Q: The target is the small ribosomal subunit protein bS6 from Bacillota, or possibly one domain of it.

Target sequence: MKKYEVLYILANNLDEAAKEAQIAKYEAIVTNAGGEVTTTKWGVKKLAYPINFKSEGYYVLTEFTANADLPLEIERQMRIAKDEVLRFMIVAKD

Starting minibinder, 66 residues: GESEREEARAKAAEYFQKWDELEQQYEKAGGGPDDREQLKEIQRLEAELEKYARLYLKEAKYLQNQ

Computed backbone of the complex, before any changes:
């Protein structure tokens, strides 16, 4: 397994429960595949420019271990979640 | 110092915008390759997305730790 990280931005108009549900969803994708996961909530930050007429987003960094196909599945899930995930960036940590 | 943080914010904004533009192109191309030339374009976009994601994360982590 390789080490990865994803920085993603949740729509800040989501309530706390909806933000936690999104975080839990992506953590579960990792743990169900047998990987390890650690999430750091960076919190509310100004966006570089407005996205969907919002000037702020809720930033989350998730570090995880996985086989190379799993980051592709996480990206697919985040692309589908257009109302919840404004942006996402996944990189290998090596 | 304060000028290093301002430079990091400007770089982060630039890299964020570049990633966003590339992602839009990638989604439009994302019906899957049906010839060799489209496969090259998808692979180029994937490489560019990874490049700007790495550049952005470096600046974003710096700013978070300030």
């Amino acid at each position: 397994m390789k080490k990865y990280e994803v920085l993603y931005i949740l729509a800040n108009n989501l309530d706390e429960a909806a933000k936690e549900a999104q975080i839990a969803k992506y953590e579960a994708i990792v743990t169900n595949a047998g990987g390890e996961v650690t999430t750091t909530k960076w919190g509310v930050k100004k966006l570089a420019y407005p996205i969907n007429f919002k000037s702020e987003g809720y930033y989350v960094l998730t570090e995880f271990t996985a086989n190379a196909d799993l980051p592709l599945e996480i990206e697919r899930q985040m692309r589908i979640a257009k109302d919840e995930v404004l942006r996402f960036m996944i990189v290998a940590k090596d | 110092g304060e000028s290093e943080r301002e430079e990091a914010r400007a770089k982060a904004a630039e890299y964020f915008q570049k990633w966003d533009e590339l992602e839009q192109q990638y989604e439009k191309a994302g019906g899957g390759p049906d010839d060799r030339e489209q496969l090259k374009e998808i692979q180029r976009l994937e490489a560019e997305l990874e490049k700007y994601a790495r550049l952005y994360l470096k600046e974003a982590k710096y700013l978070q730790n300030q």

Where does the binder sit?

A: Its two helices lie across the target's strands. Helix 1 meets target Y49, R87, F88 and M89, reaching R79 and K82 at the edge. Helix 2 covers target L7, M89, V91 and W42. All structures and effects here come from computational prediction, and none is measured.

Q: Is the binder mutant E50V/A53M predicted to improve binding?

A: No, predicted binding is far worse. In helix 2, E50 only grazes target V91, while A53 rests against target M89. The mutant has no reliable placement. Methionine may be too bulky at 53, but the two replacements cannot be separated.

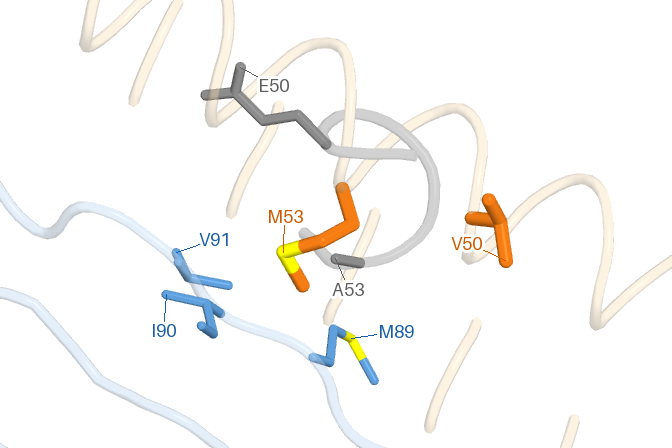
Binder replacements E50V/A53M near target M89, I90 and V91, with old side chains gray, new ones orange and target residues blue. Each close-up shows one of several predicted models, with close polar atoms joined by dashes; the text goes by what most predictions agree on, which may be fewer bonds.

Q: Does E23Q/E27A raise, lower or preserve predicted binding?

A: It lowers it sharply, leaving no dependable pose. These helix 1 glutamates form salt bridges, E23 with target R79 and E27 with target K82. Removing both charges probably costs the binder its hold on this basic patch.

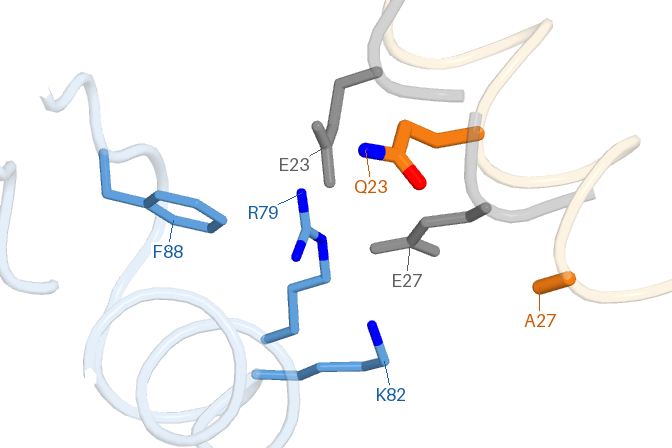
E23Q/E27A overlaid on the earlier pose, with target R79, K82 and F88.

Q: Does E23D confer better recognition in the model?

A: Yes, predicted recognition improves. Aspartate keeps the salt bridge to target R79, and binder E27 now pairs with R79 too, although binder W19 loses touch with target R87. The shorter acid may let both carboxylates share the arginine. This becomes the working design.

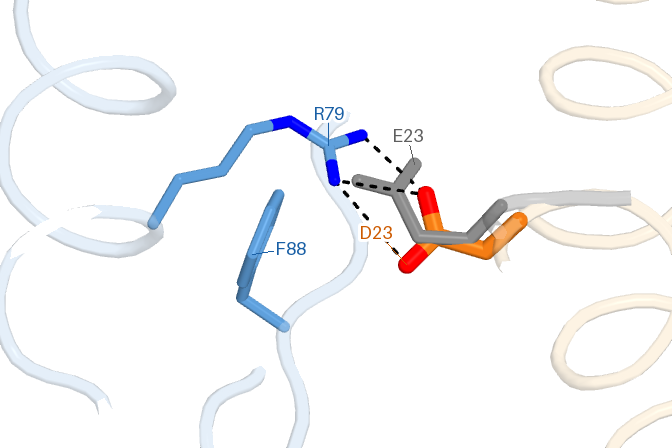
E23D beside target R79 and F88.

Q: Does Q17I/Q64M tighten or loosen the modelled complex?

A: It loosens it. In helix 1, isoleucine lies against target Y49 as Q17 does. Near the end of helix 2, methionine touches target W42 and K45 but cannot make Q64's hydrogen bond to K45. These contacts do not settle which replacement is responsible, and neither is kept.

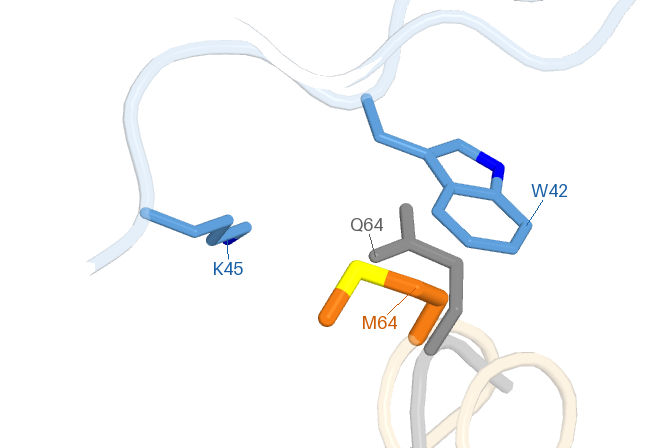
Q64M beside target W42 and K45.

Q: Is W19H expected to favour binding or disfavour it?

A: It strongly disfavours it, and the prediction finds no convincing pose. W19, in helix 1, sits on target F88 and M89. Histidine is smaller and more polar, so it probably covers this hydrophobic surface poorly.

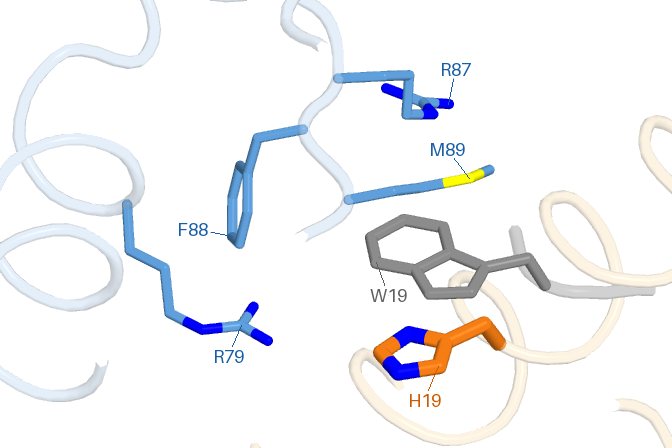
W19H overlaid on the earlier pose, with target R79, R87, F88 and M89.

Q: Does Y56L/Q64K improve predicted binding?

A: No, it makes it much worse, with no trustworthy placement. Leucine removes the helix 2 ring that covers target L7 and M89. Lysine puts a positive charge where Q64 hydrogen-bonds to target K45, itself positive. Either could do harm.

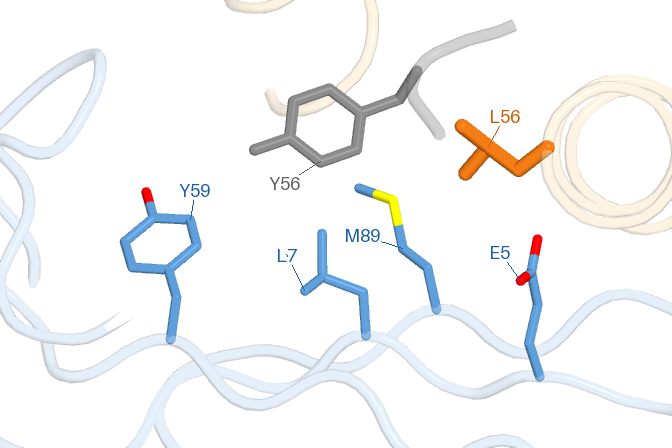
Y56L overlaid on the earlier pose, with target E5, L7, Y59 and M89.

Q: What about Y56M alone: is predicted binding raised, lowered or preserved?

A: It is greatly lowered, and again the binder has no settled position. Methionine is hydrophobic, like leucine, so that property alone seems insufficient. Target L7 and M89 probably suit tyrosine's broad, rigid ring.

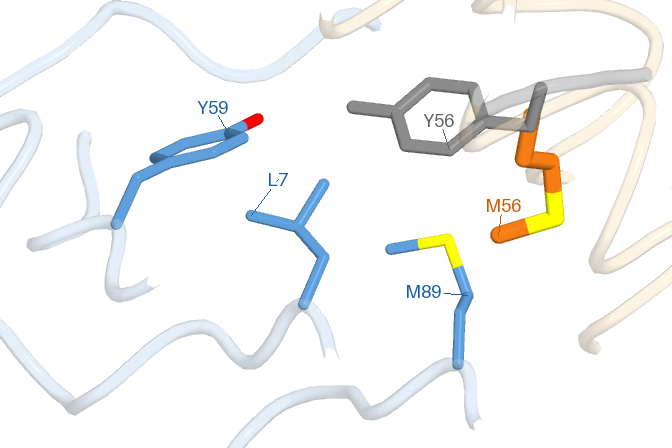
Y56M near target L7, Y59 and M89.

Q: Does A60M/N65S give better predicted recognition?

A: Yes, it improves. In helix 2, A60 reaches only target W42, whereas methionine extends to L7, K45 and Y59 as well. Position 65 has no lasting target contact as either residue. Filling the space beside W42 is the likelier cause, though it is not tested alone. Both replacements join the working design.

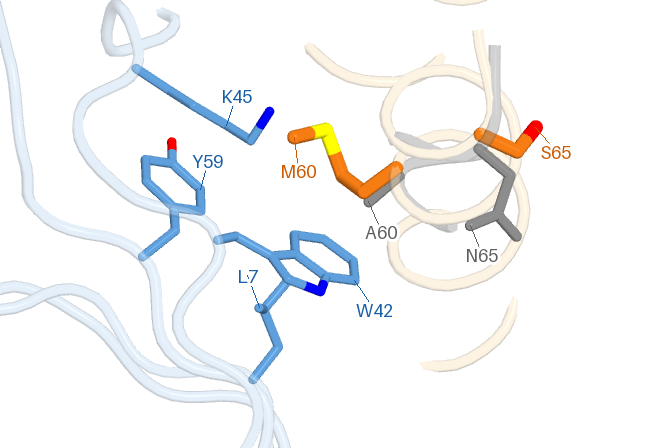
A60M/N65S, with target L7, W42, K45 and Y59.

Q: In the model, does W19F/E50Q tighten or loosen the complex?

A: It tightens it. Phenylalanine gives up tryptophan's contact with target F88 but keeps a nonpolar ring on M89. Where E50 only brushes target V91, Q50 hydrogen-bonds to the backbone of target I90 and A92, plausibly because an amide can donate hydrogen bonds as well as accept them. Binder F16 gains contact with M89, while binder M60 loses target L7. The credit cannot be divided, and both replacements enter the working design.

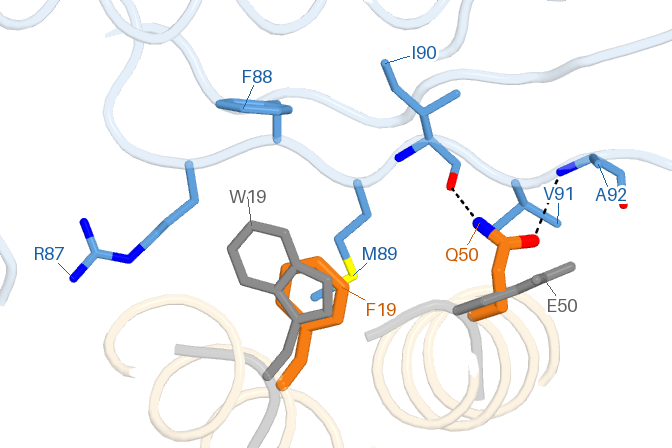
W19F/E50Q, with target R87, F88, M89, I90, V91 and A92.

Q: Do the predictions favour or disfavour L57R?

A: They disfavour it heavily. L57, in helix 2, nestles against target E5, L7 and V91. With arginine the binder adopts another pose, in which R57 forms a salt bridge with target D94. A long, charged side chain apparently cannot fill leucine's largely hydrophobic seat, and the new ion pair does not compensate.

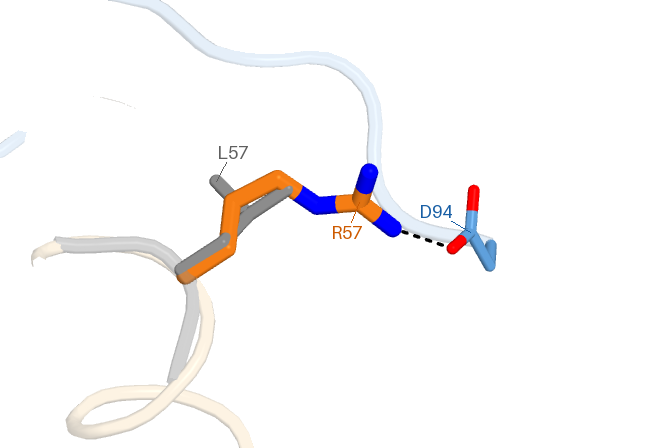
L57R and target D94, with the old binder overlaid on the new pose.

Q: Is F19H/L57I expected to improve binding?

A: No, predicted binding is far worse. Isoleucine keeps leucine's partners and adds target M89. Histidine leaves M89 for target F88 and a hydrogen bond to R79. Binder Y15 gains M89 and Q17 gains a backbone hydrogen bond to target Y49, but binder F16 loses target I51, and D20 stops packing against Y49 and R87. Given W19H, histidine is the likelier culprit, though isoleucine is not cleared.

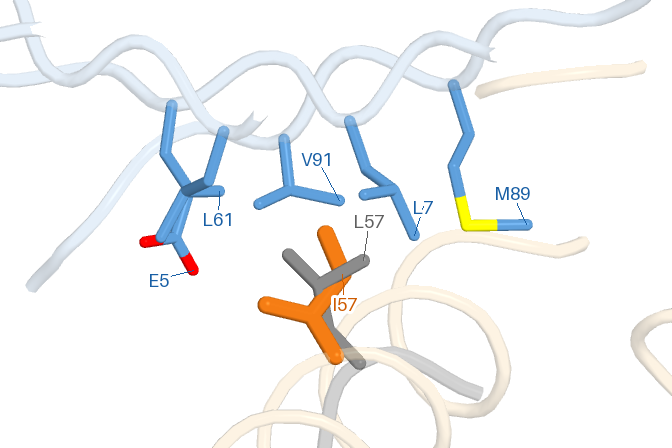
L57I among target E5, L7, L61, M89 and V91.

Q: Does A53E raise, lower or preserve modelled binding?

A: It lowers it a great deal. Alanine touches only target M89, while glutamate adds a hydrogen bond to Y49 and a salt bridge to R87. But the binder shifts: its R9, A12 and L49 meet the target loop at A48 and Y49, and its F16 loses target I9, I51 and R87. As with the A53M mutant, there may be too little room for a larger side chain.

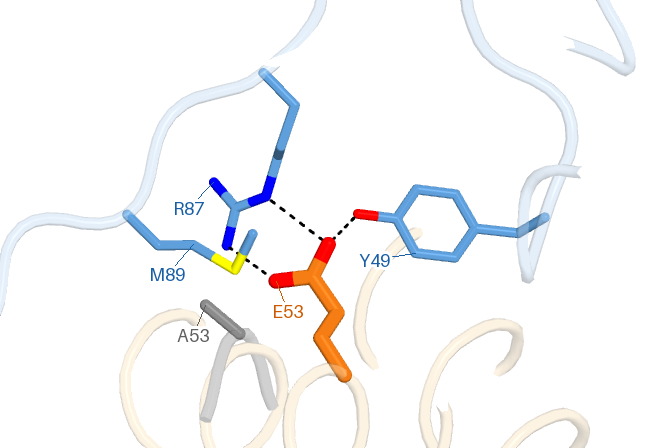
A53E with target Y49, R87 and M89, the old binder overlaid on the new pose.

Q: Does M60K improve predicted recognition?

A: No, it worsens markedly, and no credible pose emerges. M60 lies among target W42, K45 and Y59. Lysine has similar reach, but probably brings its charge too close to K45 in a spot that suits nonpolar packing.

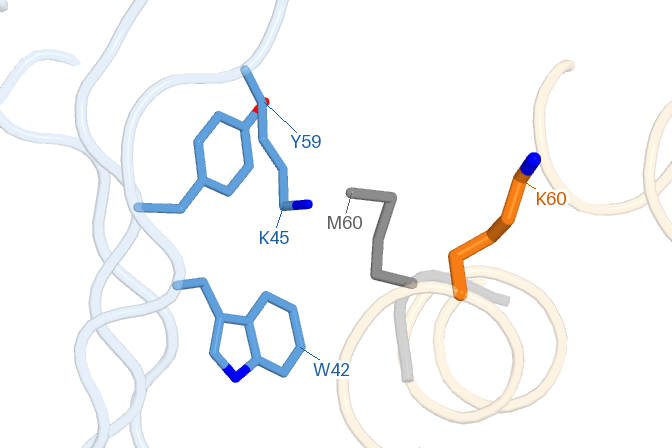
M60K overlaid on the earlier pose, with target W42, K45 and Y59.

Q: Does Q64V tighten or loosen the computed complex?

A: Neither; it is about unchanged. Valine stays on target W42 but loses the hydrogen bond to K45, and binder M60 also loses contact with K45. That bond therefore seems dispensable here, which makes it a doubtful explanation for Q17I/Q64M. The working design keeps Q64.

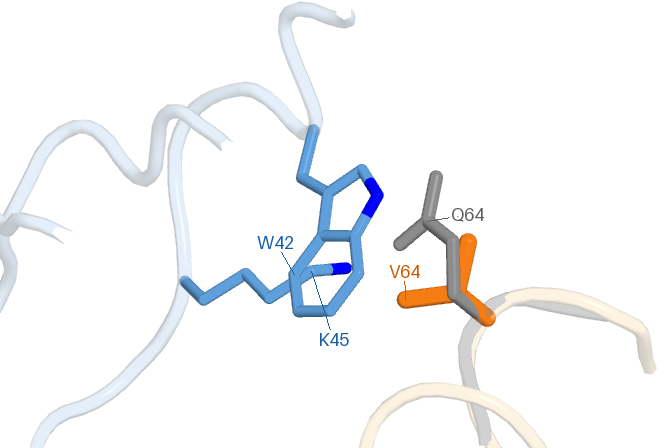
Q64V beside target W42 and K45.

Q: Is Q17R/F19H predicted to favour binding or disfavour it?

A: It strongly disfavours it. R17 makes no stable contact where glutamine touches target Y49, and histidine again trades target M89 for F88. The binder slides, bringing its P33, I42 and Q43 against target I80, R79 and L72, respectively. Packing is lost between binder F16 and target I9, binder D20 and target Y49, and binder E27 and target R79. Histidine at 19 is again the suspect.

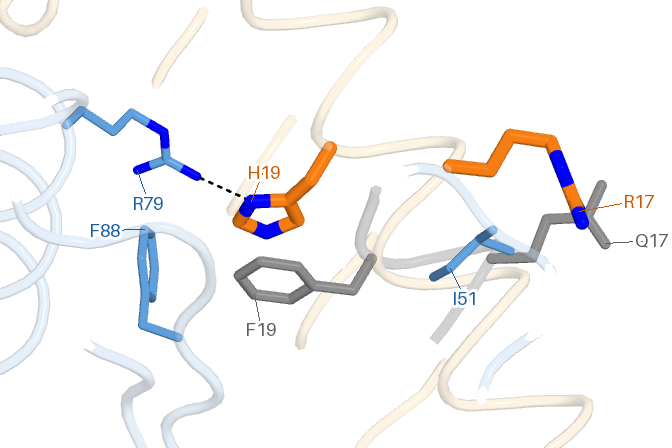
Q17R/F19H with target I51, R79 and F88, the old binder overlaid on the new pose.

Q: Does Q17R/A47G improve predicted binding?

A: No, it is roughly neutral. Arginine rests on target Y49 as glutamine does, and position 47 in helix 2 has no consistent target contact before or after. Arginine thus seems tolerable at 17, which points further to histidine in Q17R/F19H. Neither replacement is kept.

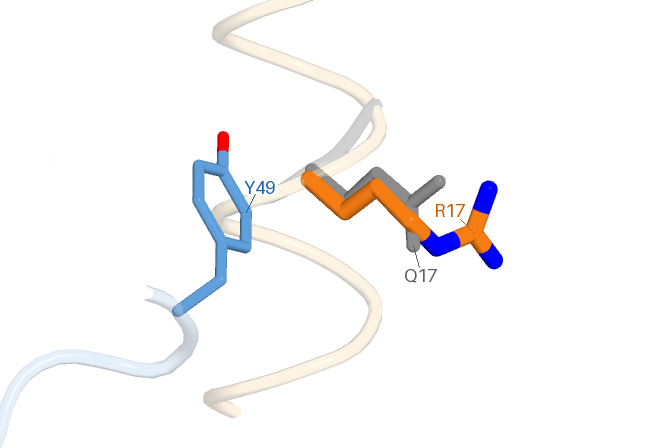
Q17R beside target Y49.

Q: Which design comes out best overall?

A: The one carrying W19F/E23D/E50Q/A60M/N65S. It is predicted to bind far better than the start, and its interface is modelled with confidence.

Final sequence: GESEREEARAKAAEYFQKFDELDQQYEKAGGGPDDREQLKEIQRLEAELQKYARLYLKEMKYLQSQ

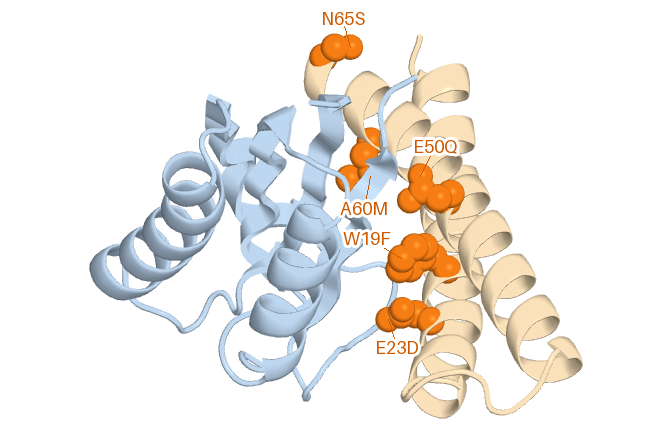
The final complex, target pale blue and binder pale orange, with side chains that differ from the start as orange spheres.

Q: What does this target want from a binder?

A: The predictions favour a hydrophobic centre over target L7, M89 and V91, with a nonpolar ring at binder position 19, a small residue at 53, tyrosine at 56 and leucine at 57. Binder F16, never varied, extends that centre to target I9, Y49 and I51.

Around it, they favour acids facing the target's basic residues: D23 and E27 toward R79 and K82, alongside the unchanged D20 toward R87. The best design also sets Q50 against the target backbone and M60 beside target W42, though each arrives with a second replacement. Binder positions 17 and 64 accept some substitutions.

The predictions argue against histidine at 19, larger side chains at 53, losing the ring at 56, positive charge at 57 or 60, and removing the acids at 23 and 27 together. A new salt bridge appears to be poor compensation when it displaces the hydrophobic centre.